The starting design was a 66-residue minibinder that laid two helices against its target, a DUF4376 domain-containing protein from an unclassified Aureimonas. Everything said here about structures and binding comes from computational prediction, not from measurement.

Target sequence: METSMRIDLSLEEAAALVALASPLVESTFFDGDGLVFADEAEFQRVSNLHANPVEASERAFGSAKRAKSAAVNAKREAIIAAGYHHNFGGTIGTRILDQRGPEDVTSWLALKLMAQDLNSSDQGDTLLPIRDANNSTFSAKSTAVEASMSDMGSWRARILARSWVLKDEITAAADQAALDAIDINDGWPE

Starting design: MSKAEEQEELYINYRRELRRLSRVFRKALKEMRENGASDEEIRSFFRFYRRSARYLEEKFLEKLKR

Co-folded model of the target and the binder:
């Protein structure tokens, strides 16, 4: 009895179809005359791509868009992980404030809330301890602490906004040439 | 035709088909990378190549035993 889960096609056609359909279940192979499948869901999915060449081309372009959007996310995370540079002035100078994970975000939010309470109670000159990205602790006035947290939030918001602009451009790209012209390394907040 | 001559023809054909498989695979892989294929997609395509090459080798070895 012959197996019914195969697509007869040339090696060149098989390689192109498999590249388009990747990732595959591990059992699929080319036997010299066609693609041989062991998984029925994969067989039907790949057969549909083979039967609909316009749909196959559209899926490949969609895949390229998704890959570029993922690269935007990676760039965004790298910029955030580099930390926010804030000039506290005076002997304190410029310090790097970490936002590498949820603990950092939570700690900064708690510090901001404390500073806001002090400032609203006319205690804005109260010195609050801050630990920078180099694990150096310094003291800054509650008013300066609140300002630095607000500026860090604005910096992060601009990074997110830039990532949204890039993703919108990627979504709107009409063809591969338009997609390739989008420079995901450009236009980020300093 | 002698058995040795038949085996040499089978080996030449096998080498030719394996070389063709390799060329087609490398071209497709280059295009996948240019189109931004993920690491998972690339690894899956390598596994497809290796399974196909192993099948070709197995068929060649079966023919030699006959």
């Amino acid at each position: 009895m012959e197996t019914s889960m195969r697509i007869d096609l040339s090696l060149e056609e098989a390689a192109a179809l498999v590249a388009l359909a990747s990732p595959l279940v591990e059992s699929t192979f080319f036997d010299g005359d066609g693609l041989v499948f062991a998984d029925e869901a994969e067989f039907q999915r790949v057969s549909n791509l083979h039967a609909n060449p316009v749909e196959a081309s559209e899926r490949a372009f969609g895949s390229a868009k998704r890959a570029k959007s993922a690269a935007v996310n990676a760039k965004r995370e790298a910029i955030i992980a580099a930390g926010y540079h804030h000039n506290f002035g005076g002997t304190i100078g410029t310090r790097i404030l970490d936002q590498r994970g949820p603990e950092d975000v939570t700690s900064w939010l708690a510090l901001k809330l404390m500073a806001q309470d002090l400032n609203s109670s006319d205690q804005g000159d109260t010195l609050l301890p801050i630990r920078d990205a180099n694990n150096s602790t310094f003291s800054a006035k509650s008013t300066a602490v609140e300002a630095s947290m607000s500026d860090m939030g604005s910096w992060r918001a601009r990074i997110l906004a830039r990532s949204w602009v890039l993703k919108d451009e990627i979504t709107a790209a009409a063809d591969q040439a338009a997609l390739d012209a989008i420079d995901i390394n450009d236009g980020w907040p300093e | 035709m002698s058995k040795a001559e038949e085996q040499e023809e089978l080996y030449i054909n096998y080498r030719r088909e394996l070389r063709r498989l390799s060329r087609v695979f490398r071209k497709a892989l280059k295009e996948m990378r240019e189109n931004g294929a993920s690491d998972e997609e690339i690894r899956s395509f390598f596994r497809f190549y290796r399974r196909s090459a192993r099948y070709l080798e197995e068929k060649f070895l079966e023919k030699l035993k006959r």

The binder's first helix rested on a target helix, with Arg20, Leu21 and Val24 gathered around the target's Leu11, and Met32 against its Ala19. The second helix followed a target loop running from Ser22 to Gly32. There the binder's Phe48 nestled among hydrophobic side chains, while its Ser44, Arg51 and Ser52 made hydrogen bonds to the loop's backbone. This design served as the parent sequence until a candidate improved on it.

The first candidate changed glutamine 7 to asparagine and lysine 59 to arginine, replacing residues that had no lasting contact with the target. Together the mutations were predicted to be beneficial, and both entered the parent sequence. Asn7 stayed out of the interface, but the binder's Arg59 formed a hydrogen bond to the backbone of the target's Asp31. Arginine's long reach and broad guanidinium group suit such a bond, although neither mutation was tested alone.

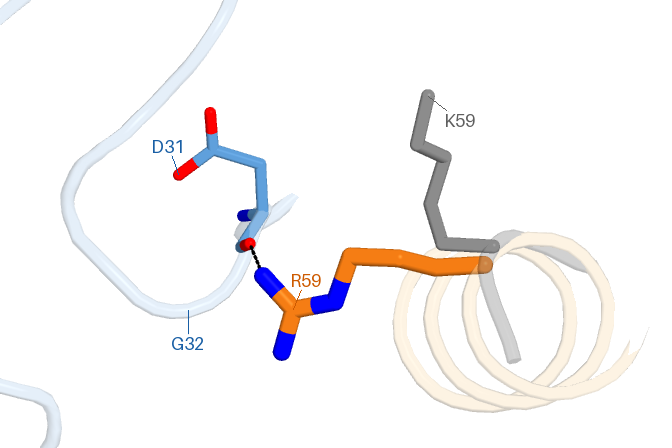
Lysine 59 to arginine near the target's Asp31 and Gly32, with the old side chain in gray, the new one in orange and target residues in blue. Here and below, any dashes link polar atoms that lie close in one sampled model; the text goes by what most predictions agree on, which may be fewer bonds.

Next came arginine 47 to asparagine, on the second helix. The arginine had lain against the target's Glu26 and formed a salt bridge with it. The change was predicted to be neutral. The short, uncharged asparagine only grazed Glu26, while the binder's Phe45 gained contact with the target's Ala15. This salt bridge appeared dispensable, perhaps because water competes for charged groups at a protein's surface.

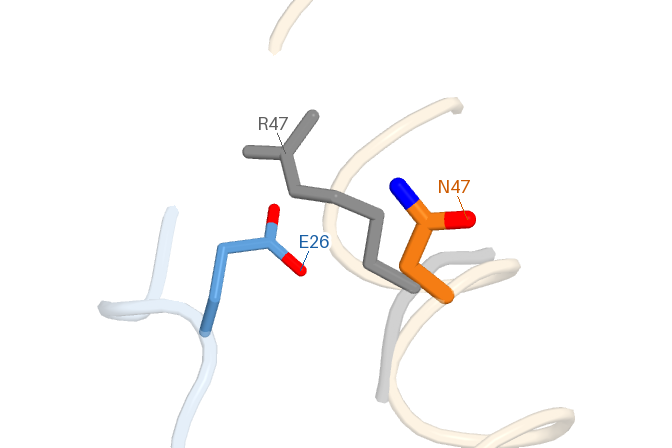
Arginine 47 to asparagine beside the target's Glu26.

Glutamate 40 to valine altered a residue that leaned on the target's Pro23. This too was predicted to be neutral. Valine kept the contact, suggesting that the proline ring needed only a little hydrocarbon beside it, which either side chain could supply.

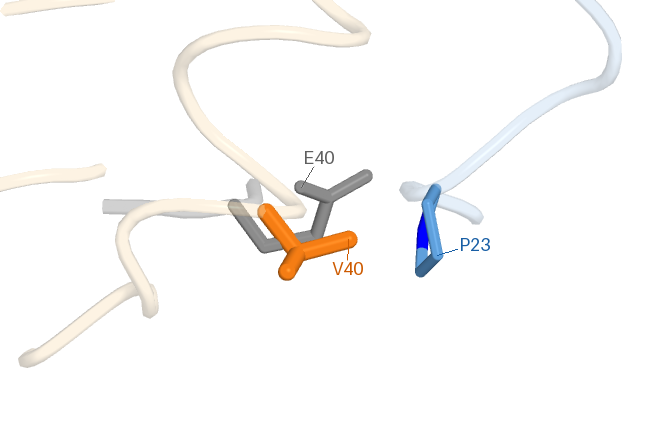
Glutamate 40 to valine next to the target's Pro23.

The binder's leucine 56, which just brushed the target's Asp31 and Gly32, was then shortened to alanine. The prediction was a neutral effect. Ala56 had no steady partner. Elsewhere the binder's Phe45 picked up the target's Ala15, and its Phe48 lost the target's Thr28. The leucine had probably been too peripheral to contribute much.

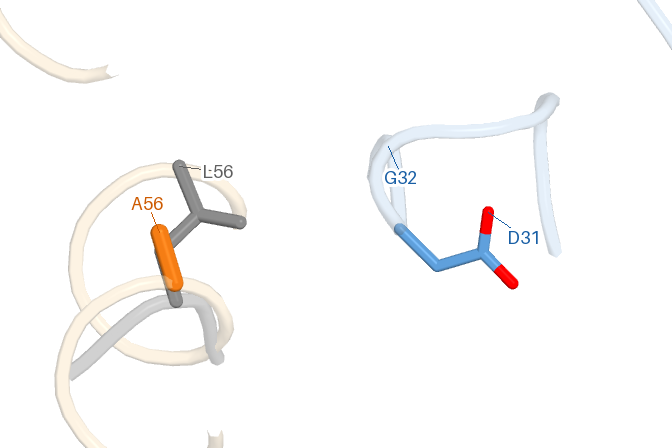
Leucine 56 to alanine near the target's Asp31 and Gly32.

On the first helix, alanine 28 to valine enlarged a side chain that scarcely reached the target's Ala15. The mutation was predicted to be beneficial and joined the parent sequence. Val28 sat firmly against Ala15. An alanine on a target helix leaves room above it, and valine's extra methyl groups likely filled that space with nonpolar surface.

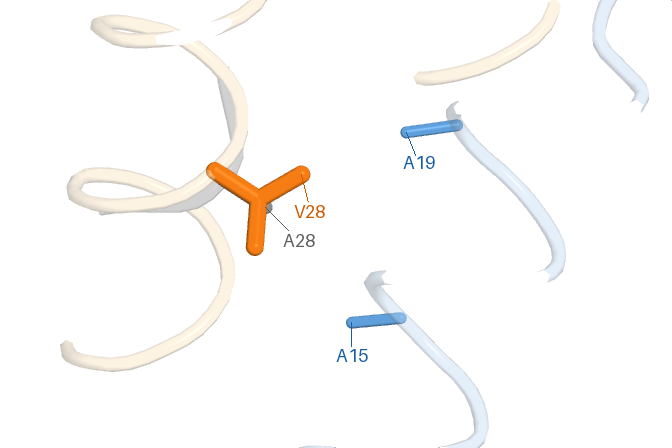
Alanine 28 to valine facing the target's Ala15 and Ala19.

Arginine 59 to glutamate reversed the charge of the binder residue bonded to the backbone of the target's Asp31. It was predicted to be deleterious. Glu59 made no stable contact. The binder's Arg47 also let go of the target's Glu26, and its Arg51 lost the hydrogen bond to that residue's backbone. Glutamate cannot donate a hydrogen bond to a carbonyl, and the target's nearby Asp31 and Asp33 may have repelled it.

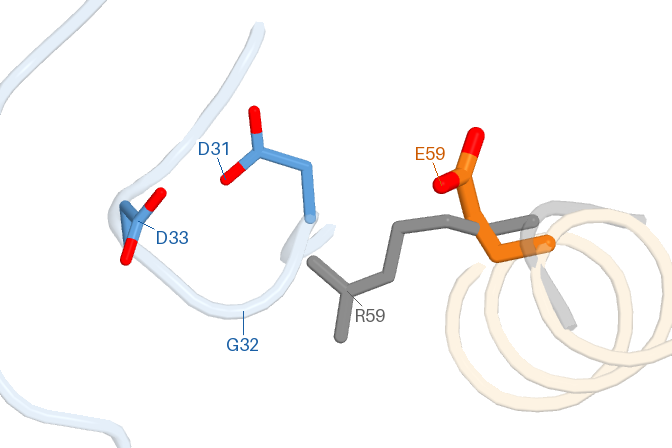
Arginine 59 to glutamate near the target's Asp31, Gly32 and Asp33.

Another candidate changed glutamate 34 to serine, at a first-helix position in only glancing contact with the target's Ala67. Its effect was predicted to be neutral. Serine was just as marginal, so the position seemed to lie at the fringe of the site. The salt bridge from the binder's Arg47 to the target's Glu26 disappeared, again without evident cost.

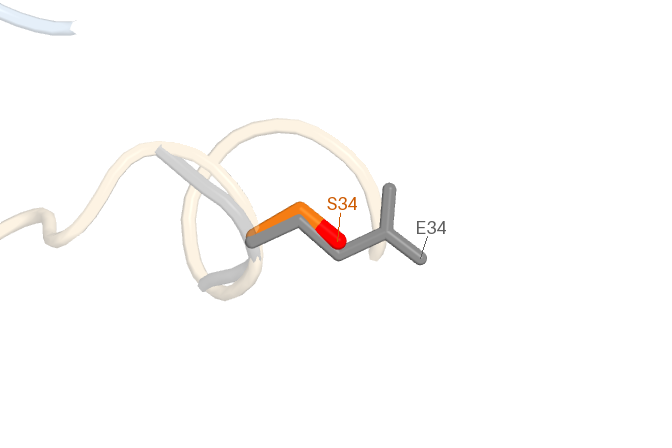
Glutamate 34 to serine, with no target residue close enough to be drawn.

Phenylalanine 45 to methionine replaced a ring that covered the target's Val18 and Ala19. The exchange was predicted to be neutral. Met45 met the target's Ala15 and Val18, while the binder's Arg51 stopped resting against the target's Glu26. This patch of small hydrophobic residues apparently accepted a flexible nonpolar chain as readily as an aromatic ring.

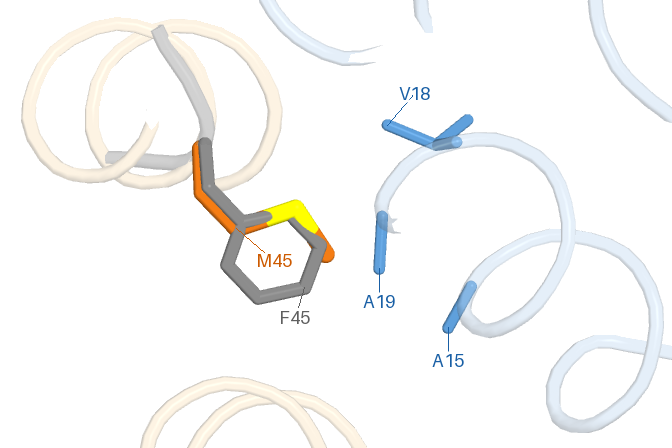
Phenylalanine 45 to methionine over the target's Ala15, Val18 and Ala19.

Arginine 23 to tyrosine changed a first-helix residue with no consistent partner on the target. A neutral effect was predicted. The tyrosine found no partner either, so its ring presumably added no buried surface.

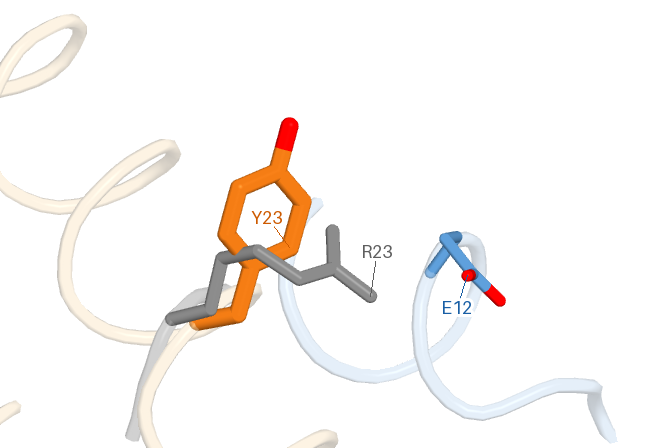
Arginine 23 to tyrosine, shown with the target's Glu12.

The binder's tyrosine 55, which lay against the target's Phe29 and Asp31, was next mutated to tryptophan. This candidate was predicted to be deleterious. Trp55 touched the same residues, and the binder's Arg51 no longer lay along the target's Glu26. That loss had also accompanied the neutral Met45, so the contacts did not explain the result well. The larger ring may have fitted the loop less comfortably.

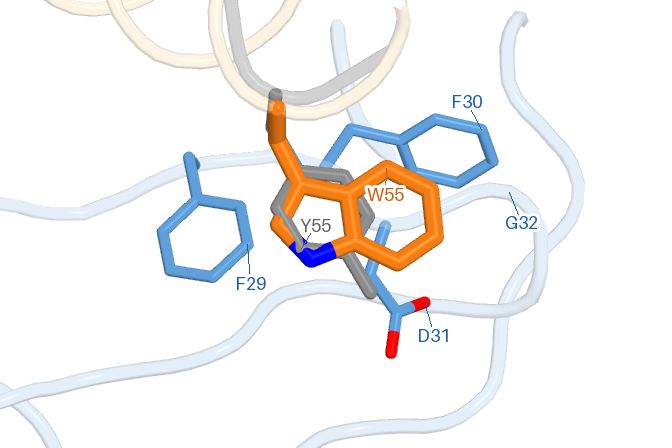
Tyrosine 55 to tryptophan beside the target's Phe29, Phe30, Asp31 and Gly32.

A double mutant combined phenylalanine 45 to methionine with phenylalanine 48 to asparagine. Phe45 had covered the target's Val18 and Ala19, and Phe48 had sat among its Val18, Thr28, Phe29, Phe30 and Leu35. The pair was predicted to be strongly deleterious. Met45 touched the target's Ala15, Val18 and Ala19. Asn48 kept Val18 and made hydrogen bonds to the target backbone at Val25 and Thr28, but lost the aromatic neighbors and Leu35. The binder shifted, separating its Leu21 from the target's Leu11 and its Glu40 from Pro23, and breaking its Arg51 bond to the Glu26 backbone. Because Met45 alone had been neutral, Asn48 was the likely cause. New hydrogen bonds seemingly could not replace a buried ring.

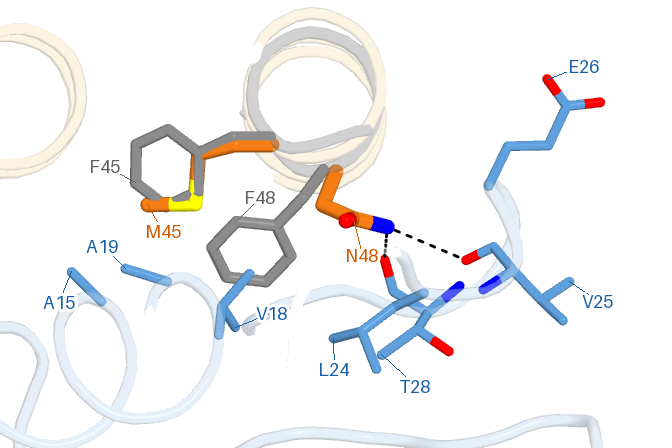
Phenylalanine 48 to asparagine and phenylalanine 45 to methionine, with the target's Ala15, Val18, Ala19 and nearby loop residues.

Tyrosine 55 to histidine was then paired with leucine 56 to alanine. The tyrosine had rested on the target's Phe29 and Asp31, and the leucine had skimmed Asp31 and Gly32. The combination was predicted to be neutral. His55 kept the tyrosine's partners, Ala56 had none, and the binder's Arg47 lost its close packing with the target's Glu26. A modest aromatic ring seemed sufficient at position 55, at least alongside Ala56.

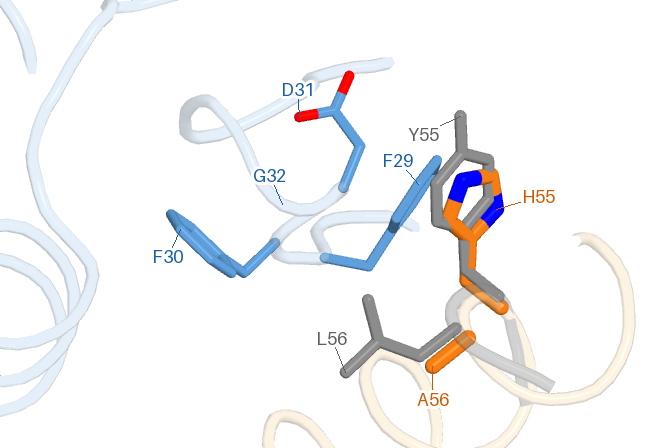
Tyrosine 55 to histidine and leucine 56 to alanine, near the target's Phe29, Phe30, Asp31 and Gly32.

Glutamate 41 to histidine came next. In the parent sequence, this glutamate touched the target's Ser22, bonded to it through the binder's backbone, and formed a salt bridge with the target's own Arg59. The mutation was predicted to be deleterious. His41 made a hydrogen bond to the Ser22 backbone and touched both Ser22 and Pro23, but the salt bridge was gone. Losing the negative charge may have outweighed the added contact.

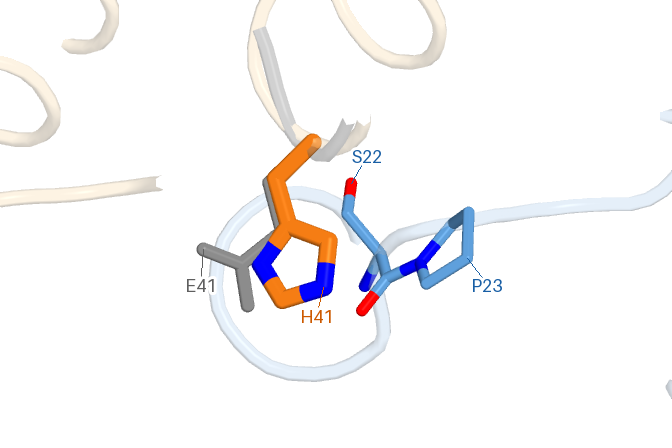
Glutamate 41 to histidine near the target's Ser22 and Pro23, with the old binder laid onto the new pose.

Phenylalanine 48 to glycine removed the side chain that sat among the target's Val18, Thr28, Phe29, Phe30 and Leu35. The effect was predicted to be severely deleterious. The binder could no longer be placed reliably on the target, so no new contacts could be read. Glycine would leave the hydrophobic pocket empty and could also weaken the helix. Together with the asparagine result, this pointed to Phe48 as the anchor.

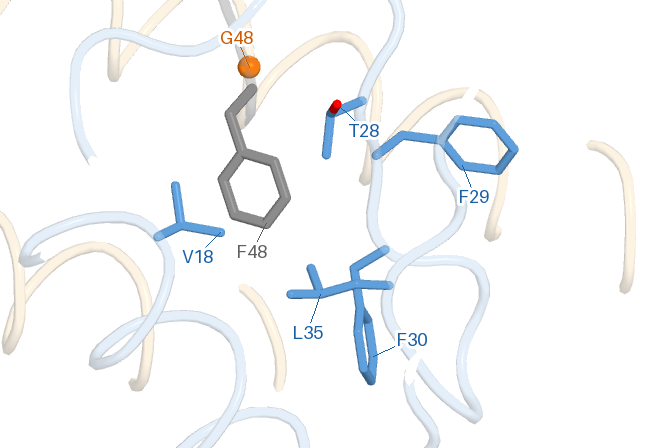
Phenylalanine 48 to glycine, with the variant laid onto the earlier design's pose among the target's Val18, Thr28, Phe29, Phe30 and Leu35.

Leucine 29 to serine changed a first-helix residue that made no sustained contact with the target. It was predicted to be beneficial and was carried into the parent sequence. Ser29 made no contact either, but the binder's Phe48 gained the target's Leu24, and its Arg51 gained a salt bridge with the target's Glu26. The effect was probably indirect, perhaps a small adjustment in how the helices sat together.

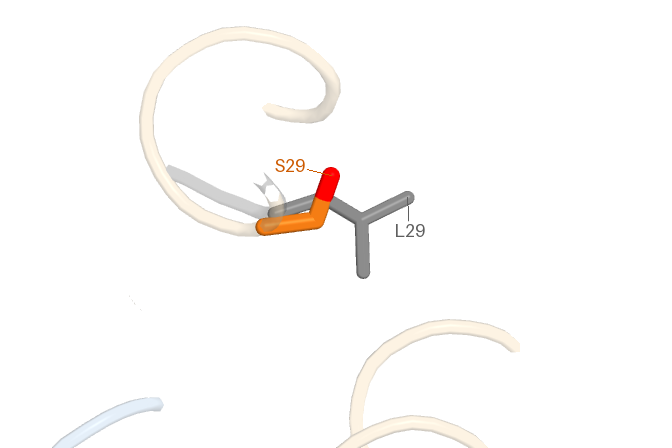
Leucine 29 to serine, with no target residue near enough to be drawn.

Arginine 43 to glutamate reversed a charge on the second helix, at a position that did not engage the target. The reversal was predicted to be neutral. Glu43 also stayed clear, which likely explains why its charge mattered so little.

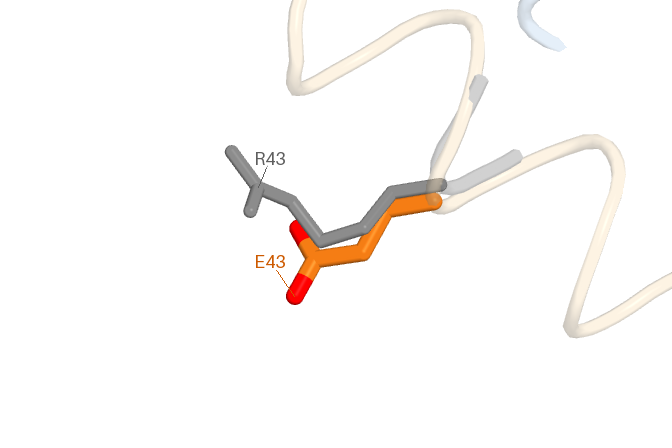
Arginine 43 to glutamate, with no target residue within drawing range.

Near the binder's C terminus, lysine 65 to alanine trimmed another residue with no regular target contact. Here the prediction was again neutral. Ala65 remained outside the interface, apparently with nothing to gain or lose.

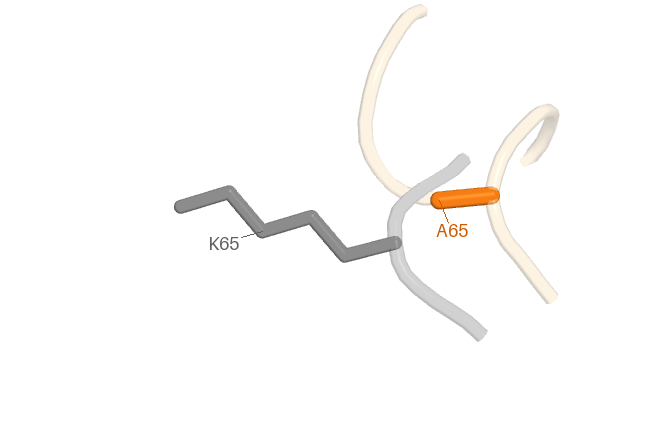
Lysine 65 to alanine, with no target residue close enough to appear.

Arginine 20 to valine was tested together with tyrosine 55 to asparagine. The arginine had lain against the target's Leu11 and formed a salt bridge with its Glu12, while the tyrosine had rested on Phe29 and Asp31. This pairing was predicted to be deleterious. Val20 hardly reached Leu11 and could not pair with Glu12, whereas Asn55 retained the tyrosine's partners. Also lost were the binder's Glu41 backbone bond to the target's Ser22, its Arg47 salt bridge with Glu26, and its Phe48 contact with Leu24. Losing the arginine, the aromatic ring or both could have been responsible, since neither mutation was tried alone.

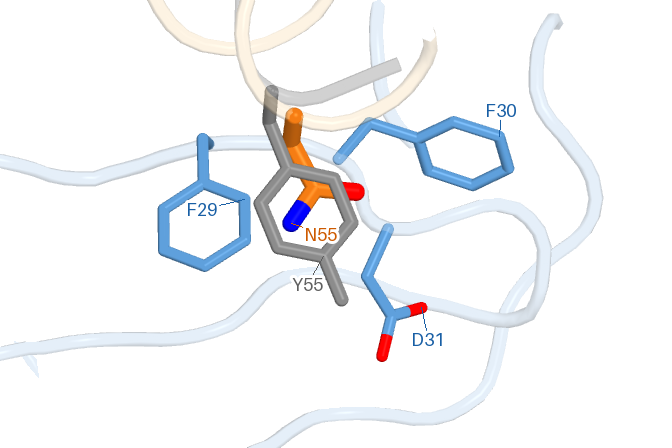
Tyrosine 55 to asparagine beside the target's Phe29, Phe30 and Asp31.

The best design overall therefore carried glutamine 7 to asparagine, alanine 28 to valine, leucine 29 to serine and lysine 59 to arginine. It was predicted to be a large improvement on the start, with a confidently modelled interface.

Final design: MSKAEENEELYINYRRELRRLSRVFRKVSKEMRENGASDEEIRSFFRFYRRSARYLEERFLEKLKR

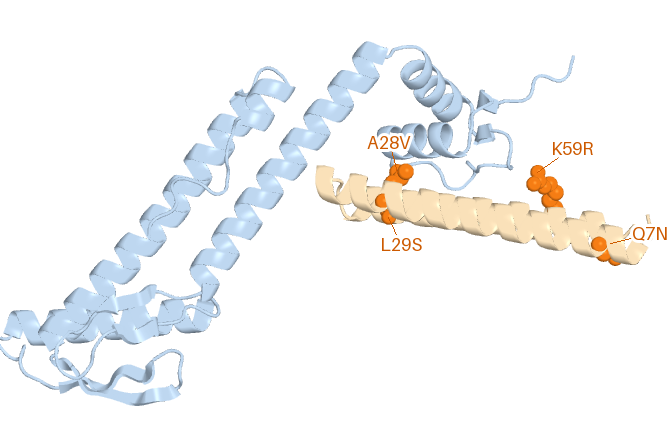
The final complex, with the target in pale blue, the binder in pale orange and the side chains that differ from the start as orange spheres.

Above all, the predictions favored a large hydrophobic ring at binder position 48, filling the pocket formed by the target's Val18, Leu24, Thr28, Phe29, Phe30 and Leu35. Along the target helix they favored nonpolar cover, with valine at binder position 28 against Ala15 and phenylalanine or methionine at 45 over Val18. The binder's Leu21, Val24 and Met32 extended that surface, though they were never varied. Neither were its Ser44, Arg51 and Ser52, which held the target loop by its backbone.

Around this core, the predictions favored glutamate at binder position 41, arginine at 59 near the target's acidic loop, and tyrosine or possibly histidine at 55. Arginine at 20, opposite the target's Glu12, was worth keeping on less direct evidence, and serine was preferred to leucine at 29, away from the interface. Binder positions 23, 34, 40, 43, 47, 56 and 65 tolerated the substitutions tried. The choices to avoid, by these predictions, were a negative charge at 59, histidine at 41, tryptophan at 55 and, most of all, a small or polar residue at 48.